The starting design is a nanobody modelled against SpoVG, a putative septation protein from Acholeplasmataceae. It sits with its CDR loops along a helical face of the target and its framework against a neighbouring strand and loop. All structures and binding effects here are computed estimates that experiments would have to confirm.

Target sequence: MKVTDVKIRKINGESRLRGVASIAFDDCFVVNDIRIIEGEKGIFIAMPSRKTTKGTFRDIAHPVNTETRQVIEESILTKYQDVLNNPVEDKPEQEN

Starting nanobody: EVQLVESGGGLVQAGGSLRLSCVASGIDVSKNKMAWYRQPPGNERDWVATILRKVILYADSVKGRFTVSRDNAKNTLYLQMNSLEPEDTATYYCWDGDNEIWGQGTLVTVSS

Backbone model:
């Protein structure tokens, strides 16, 4: 399973929410509403969740092992870094 | 087995520079999610920067002045702090996010 696309909408403001991400796997499966959060434990991603009838939150999609969590987090944070470094527009001929 | 040891803190004048080191054992700093935090006197611990493989992200308050790097051969994480301000006075901590382990911290005092 490999990440084939990442899209980010940057959130400006004073809240802990820094962005909302979508991630595509193998060009065939997308997870939306992944949040990029700056909190007491640094910058991290939070998987999309739903409020239960008991008022708690349950993830509707999540990695089940550390390696997969790191892949997802690295992919999203890489794109987030690119968005921060190119806030107005992408530089289509600039390579890393 | 995992241990993080910070060093390099001290007293420095405003506008000065300081380089902090975090020597790690029991982990590989090139693979783990690593971070720098700081705790100003009487305040909560604040995020400073994160490094995860090739990704480096900074808090807005230090962007442009602080640089994270690592030396994989020495298994060491660095924080280069330039253009220091009195507001940067804090105990600086190294953090391994994969194991949730903190170092002991190193005190940085920036005087006017």
């Amino acid at each position: 399973m490999k990440v084939t696309d990442v899209k980010i909408r940057k959130i400006n403001g004073e809240s802990r929410l820094r962005g909302v991400a979508s991630i595509a796997f193998d060009d065939c499966f997308v997870v939306n509403d992944i949040r990029i959060i700056e909190g007491e434990k640094g910058i991290f991603i939070a998987m999309p969740s739903r409020k239960t009838t008991k008022g708690t939150f349950r993830d509707i999609a999540h990695p089940v092992n550390t390696e997969t969590r790191q892949v997802i987090e690295e992919s999203i944070l890489t794109k987030y870094q690119d968005v921060l470094n190119n806030p107005v527009e992408d530089k289509p001929e600039q390579e890393n | 087995e995992v241990q993080l040891v910070e060093s390099g803190g001290g007293l420095v004048q405003a506008g000065g520079s300081l380089r902090l080191s975090c020597v790690a054992s029991g982990i590989d700093v090139s693979k783990n999610k690593m971070a720098w935090y700081r705790q100003p006197p009487g305040n909560e611990r604040d995020w400073v920067a994160t490094i995860l493989r090739k990704v480096i992200l900074y808090a807005d308050s230090v962007k442009g002045r602080f640089t994270v790097s690592r030396d994989n051969a020495k298994n060491t994480l660095y924080l280069q702090m330039n253009s220091l301000e009195p507001e940067d006075t804090a105990t600086y901590y190294c953090w391994d996010g994969d194991n949730e382990i903190w170092g002991q911290g190193t005190l940085v005092t920036v005087s006017s």

Numbering runs sequentially along each chain, with no antibody scheme. In CDR1, the binder's K33 forms a salt bridge with target E73 and a hydrogen bond to the backbone of I43. CDR2 lies along the target's E73 to Q81, and D98 in CDR3 hydrogen bonds to target Q70. Framework residues Y37 and W47 meet the target between E38 and I43. Every swap is in the binder, and each variant is compared with the parent sequence, the best design up to that point.

Q: What happens with L52V and L57E, both in CDR2?

A: Predicted binding is reduced. In the parent sequence, L52 rests against target E73 and E74, and L57 against I43, L77, Y80 and Q81. The variant has no reliable pose. Valine shortens one contact and glutamate brings charge to a largely hydrophobic patch, so either could be responsible.

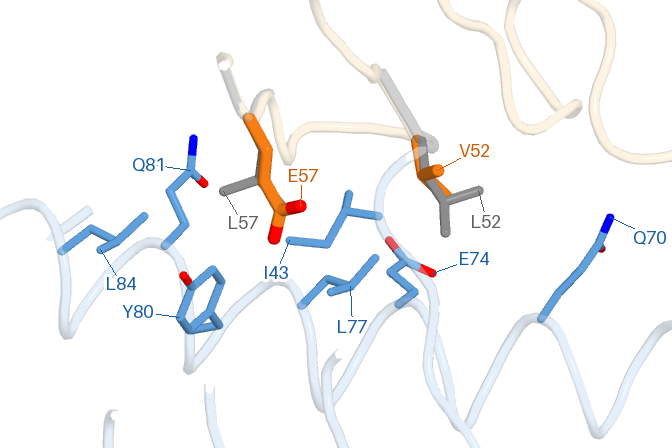
L57E and L52V laid onto the parent's pose near target I43, E74, L77 and Y80, with old side chains gray, new ones orange and target residues blue. Only one of the repeated predictions is pictured each time, with dashes for its possible hydrogen bonds; the text follows the consensus of the predictions, so the two can differ.

Q: How does R53I, also in CDR2, fare?

A: Predicted affinity is lower. R53 lies against target E74 and forms a salt bridge with it, whereas the isoleucine variant cannot be placed with confidence. A likely reason is that isoleucine offers the carboxylate no polar partner.

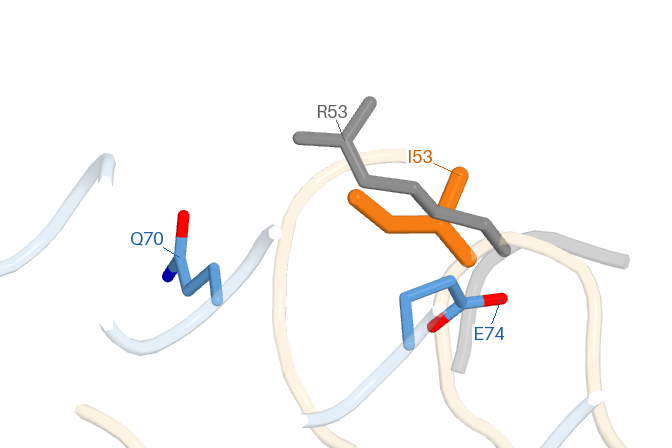
R53I beside target Q70 and E74.

Q: What about K33R in CDR1 with D98Y in CDR3?

A: The pair reduces predicted binding. Arginine keeps the charge that K33 presents to target E73, while tyrosine puts a bulky ring where D98 bonds to Q70. The pose becomes uncertain, and this variant alone cannot say which swap matters.

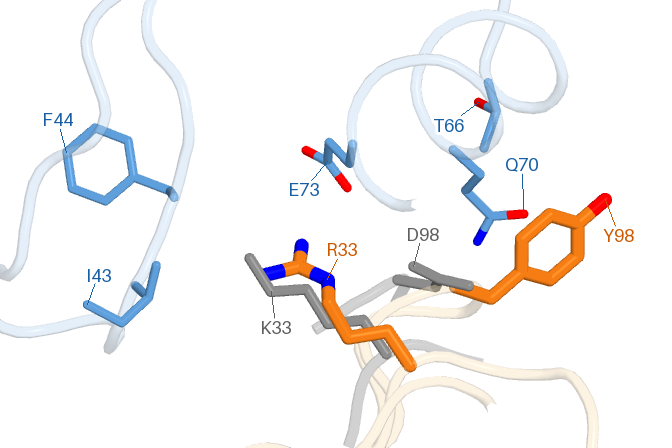
K33R and D98Y with target I43, F44, T66, Q70 and E73.

Q: What follows from N32H in CDR1 and L57F in CDR2?

A: Predicted affinity is higher, and both swaps enter the parent sequence. N32 has no steady contact, and H32 only grazes target Q70. F57 meets the same I43, L77, Y80 and Q81 as leucine, perhaps filling that patch more fully. Elsewhere, the binder's K31 and K54 gain backbone hydrogen bonds to Q70 and E74 respectively, and L52 reaches Q70. The credit belongs to the pair.

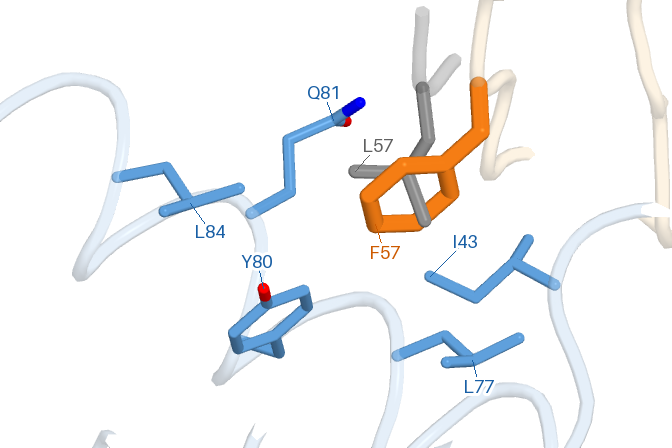
L57F among target I43, L77, Y80, Q81 and L84.

Q: What do L52I and K54R do in CDR2?

A: Predicted binding is sharply reduced. L52 fits against target Q70, E73 and E74, and K54 bonds to E74 through its backbone. Both swaps look conservative, yet no dependable pose remains. Arginine could keep a backbone bond, so suspicion leans toward isoleucine's different branching, without proof.

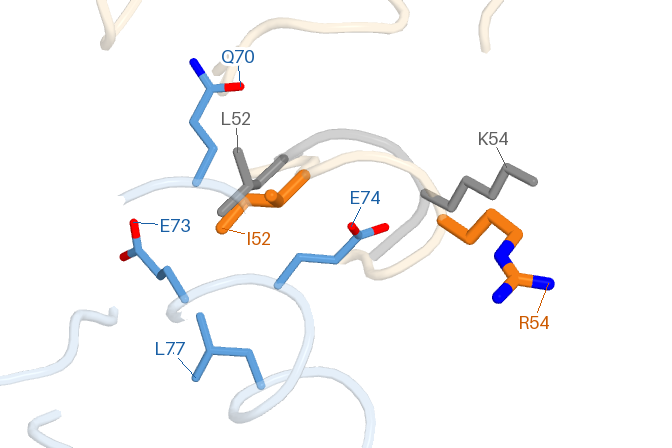
L52I and K54R near target Q70, E73, E74 and L77.

Q: How about K33M together with F57I?

A: Predicted affinity is much lower. Methionine resembles lysine in length but cannot form the salt bridge to target E73, and isoleucine replaces the ring lying on I43, L77, Y80 and Q81. Either loss might explain why the model finds no clear placement.

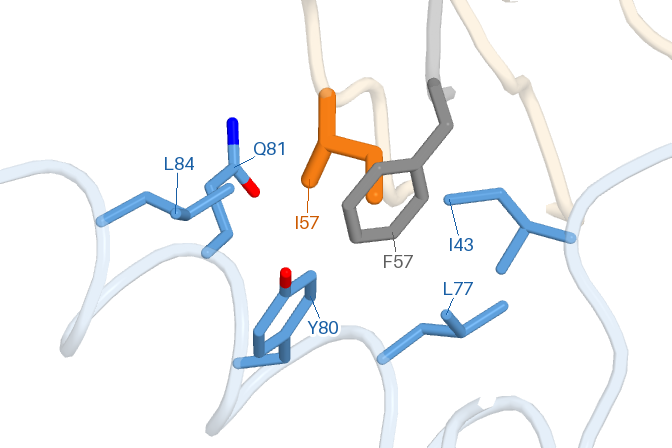
F57I with target I43, L77, Y80, Q81 and L84.

Q: What comes of the neighbouring swaps I56L and F57P?

A: There is a large drop in predicted binding. I56 bonds to target Q81 through its backbone, which leucine could also do. Proline removes the ring of F57 and constrains the adjoining backbone, making it the likelier cause of the unresolved pose.

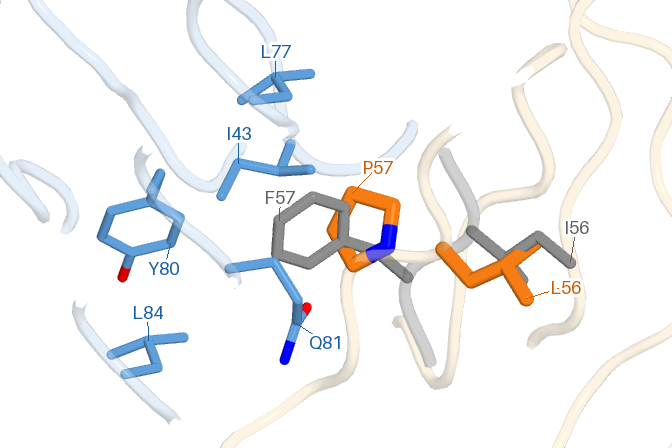
F57P and I56L near target I43, L77, Y80 and Q81.

Q: What does L52A do on its own?

A: Predicted affinity falls a long way. Leucine covers parts of target Q70, E73 and E74, and with alanine the binder has no convincing position. Even polar side chains have methylene groups to pack against, and a methyl group is probably too short to reach them.

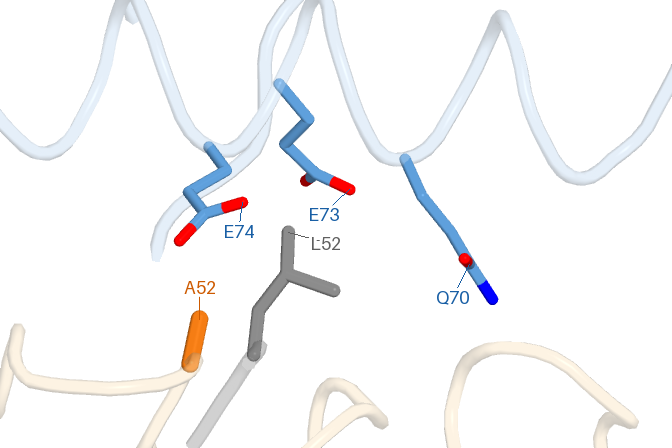
L52A opposite target Q70, E73 and E74.

Q: And R53S combined with F57D?

A: Predicted binding is greatly reduced, with no trustworthy pose. In this parent sequence, R53 hydrogen bonds to target Q70 as well as pairing with E74. Serine is shorter but still polar, whereas aspartate places a charge against I43 and L77. That mismatch could suffice, so serine's own effect is unknown.

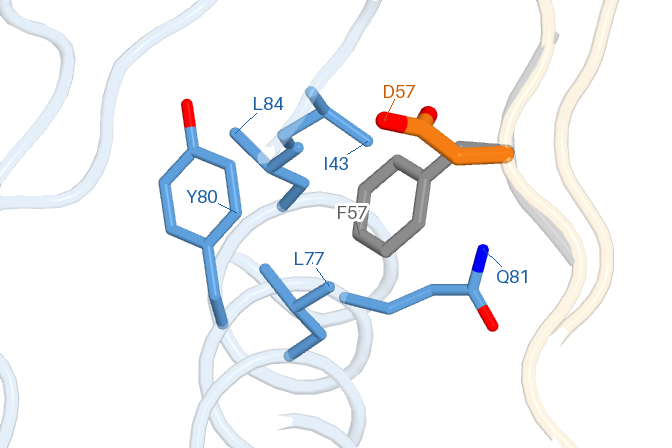
F57D laid onto the parent's pose among target I43, L77, Y80 and Q81.

Q: What is the effect of K33R with F57L?

A: Predicted binding is essentially unchanged, and the parent sequence stays. R33 keeps the salt bridge to target E73 and the bond to the I43 backbone, and now leans on F44 instead of E73. L57 holds I43 and L77 but not Y80 or Q81, and the binder's L52 loses E74. Arginine is therefore tolerated here, which suggests that D98Y was the trouble in its earlier pairing.

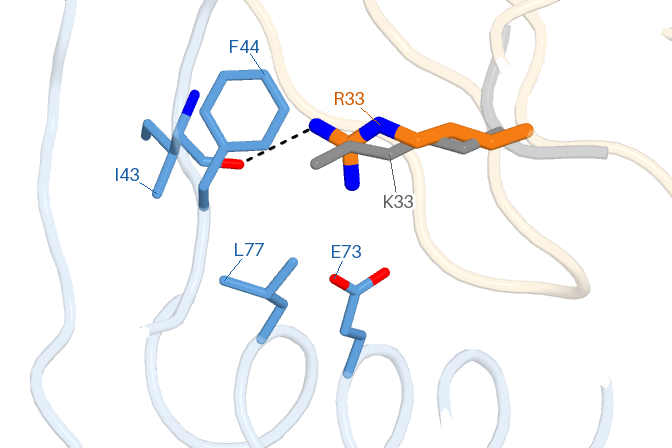
K33R with target I43, F44, E73 and L77.

Q: Where do L52F and F57K lead?

A: They give a much lower predicted affinity and no settled pose. Phenylalanine may crowd the space that L52 occupies beside target E73 and E74, while lysine brings charge to the hydrophobic patch under F57. The two effects cannot be separated.

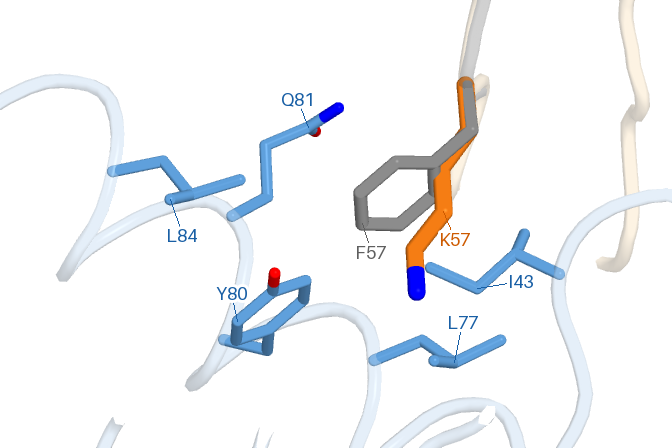
F57K laid onto the parent's pose near target I43, L77, Y80 and Q81.

Q: What about K33Y alone?

A: Predicted binding is strongly reduced. Lysine's flexible, charged side chain serves both target E73 and the I43 backbone. Tyrosine can donate a hydrogen bond but is rigid and neutral, which plausibly explains why its pose is uncertain.

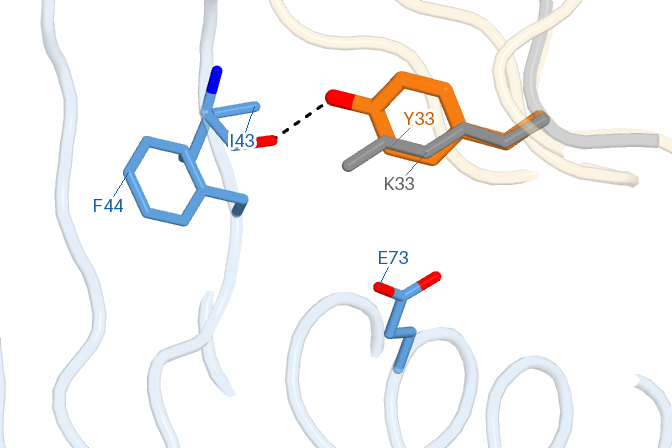
K33Y beside target I43, F44 and E73.

Q: And K33E at the same position?

A: Predicted affinity is far lower, and the model cannot place the binder reliably. Glutamate would face target E73 with a like charge, and it has no donor for a backbone carbonyl. Both of lysine's polar interactions are presumably lost.

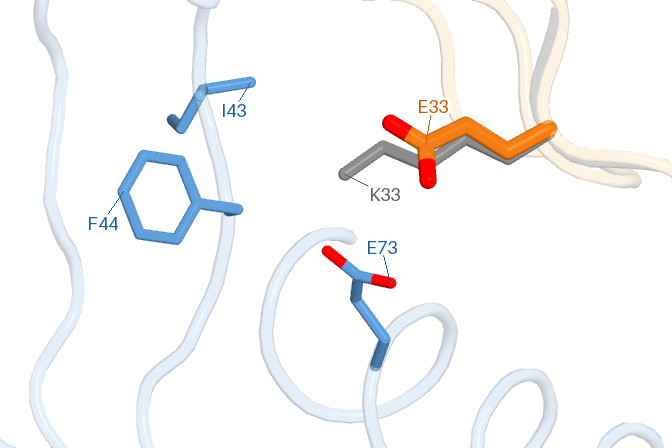
K33E laid onto the parent's pose by target I43, F44 and E73.

Q: How do K33Q and D98L fare together?

A: Predicted binding drops steeply, with no well-defined pose. Glutamine can hydrogen bond but cannot form a salt bridge with target E73, and leucine gives up the bond from D98 to Q70. The result fits a need for positive charge at position 33, though leucine may contribute.

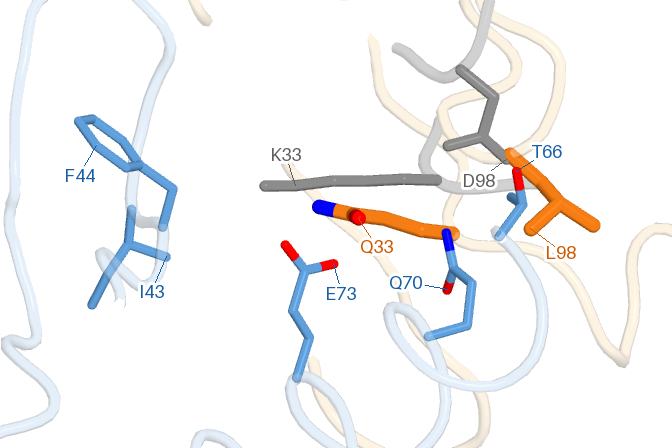
K33Q and D98L with target I43, F44, T66, Q70 and E73.

Q: What does R53T do in CDR2?

A: Predicted binding is greatly improved, and the swap joins the parent sequence. Arginine's salt bridge to target E74 and its bond to Q70 are gone. Threonine instead sits against E74 and hydrogen bonds to it through both side chain and backbone.

The neighbours adjust too. The binder's T50 now touches target I43, L52 trades Q70 and E73 for L77, and V55 lets go of L77. A compact polar residue seems to seat the loop better than a long charged one. Isoleucine has similar branching but no hydroxyl, which points to that group as important.

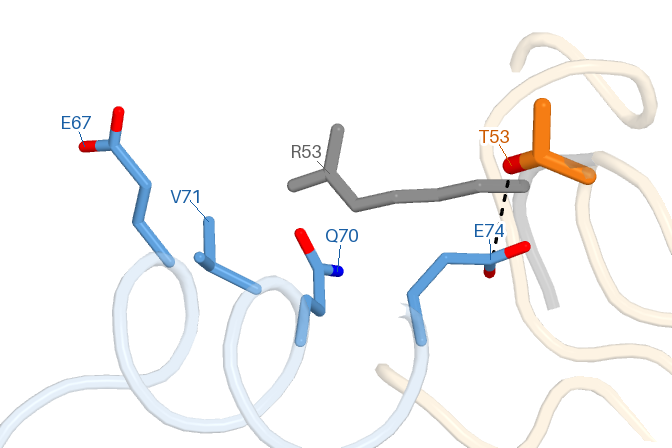
R53T with target E67, Q70, V71 and E74.

Q: What happens with L52K and V55S?

A: Predicted affinity is much lower. L52 now lies on target E74 and L77, and V55 on T78 and Q81. Lysine might seem to suit E74, but both swaps replace hydrophobic packing with polar groups, a possible reason that no firm pose emerges.

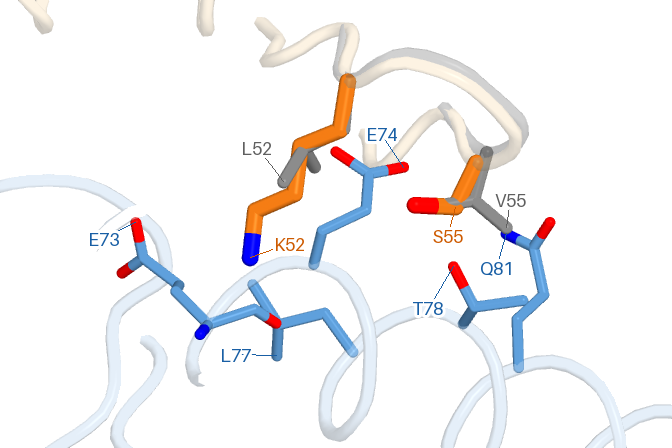
L52K and V55S laid onto the parent's pose along target E73, E74, L77, T78 and Q81.

Q: What about L52F with K54E?

A: Predicted binding is heavily reduced, and the placement is unclear. The ring may be too bulky for leucine's spot on target E74 and L77. Glutamate also adds negative charge where the K54 backbone bonds to E74, so repulsion is another candidate.

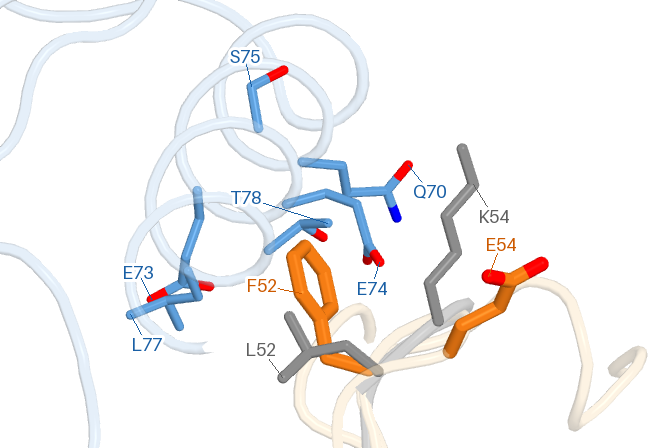
L52F and K54E laid onto the parent's pose near target E73, E74, L77 and T78.

Q: What results from I56K in CDR2 and D98V in CDR3?

A: Predicted binding is improved, and both swaps are carried forward. I56 has a backbone bond to target Q81, while K56 only brushes that residue. D98 touches and hydrogen bonds to Q70, whereas V98 gives up the bond and packs on both T66 and Q70. The added packing may account for the gain, but neither swap is tested alone.

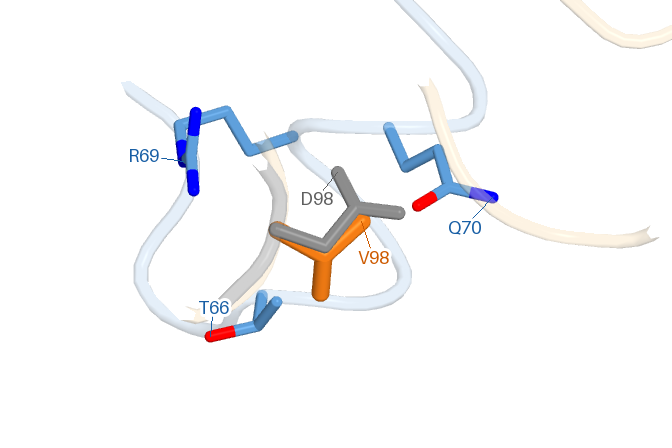
D98V near target T66, R69 and Q70.

Q: What does F57I do by itself?

A: Predicted affinity is far lower. F57 spans target I43, L77, Y80 and Q81, and the isoleucine variant has no secure pose. Since leucine is accommodated in earlier designs, shape probably matters as well as hydrophobicity, with branching next to the backbone fitting poorly.

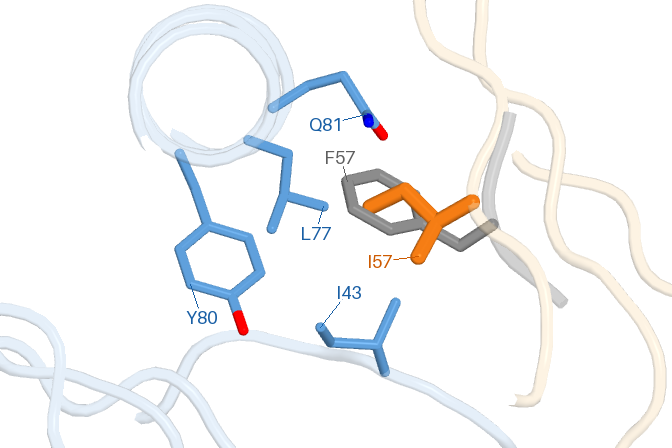
F57I with target I43, L77, Y80 and Q81.

The best design overall carries N32H, R53T, I56K, L57F and D98V. Its predicted binding is far better than the start's, and its interface is modelled with confidence.

Final nanobody: EVQLVESGGGLVQAGGSLRLSCVASGIDVSKHKMAWYRQPPGNERDWVATILTKVKFYADSVKGRFTVSRDNAKNTLYLQMNSLEPEDTATYYCWDGVNEIWGQGTLVTVSS

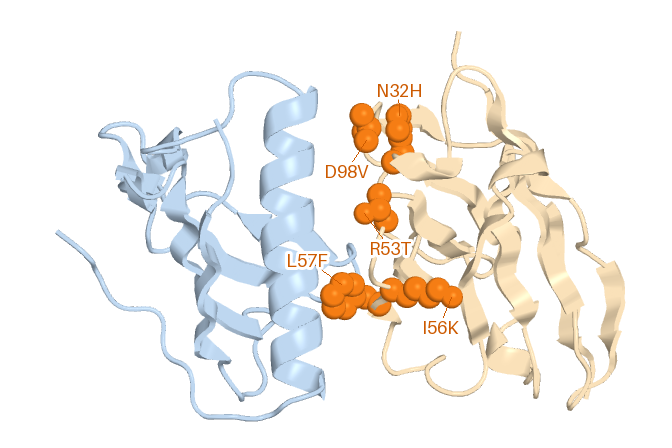
The whole final complex, with the target pale blue, the binder pale orange and the side chains that differ from the start as orange spheres.

The predictions favor a positive side chain at binder position 33, lysine or arginine, to pair with target E73 and bond to the I43 backbone. At 53 they favor threonine, small and able to hydrogen bond closely with E74. At 57 they favor phenylalanine over the patch of I43, L77, Y80 and Q81, with leucine tolerated. Leucine is preferred at 52, where every replacement fares worse, although only alanine is tested alone. Valine at 98 suits T66 and Q70, on evidence shared with I56K.

Around these, the best model keeps V55 on target T78 and Q81, backbone bonds from K31 to Q70 and K54 to E74, and the untested framework contacts of Y37 and W47. The predictions argue against neutral or acidic residues at 33, shrinking 52, and isoleucine at 53 or 57. Less directly, they also disfavor charge or proline at 57.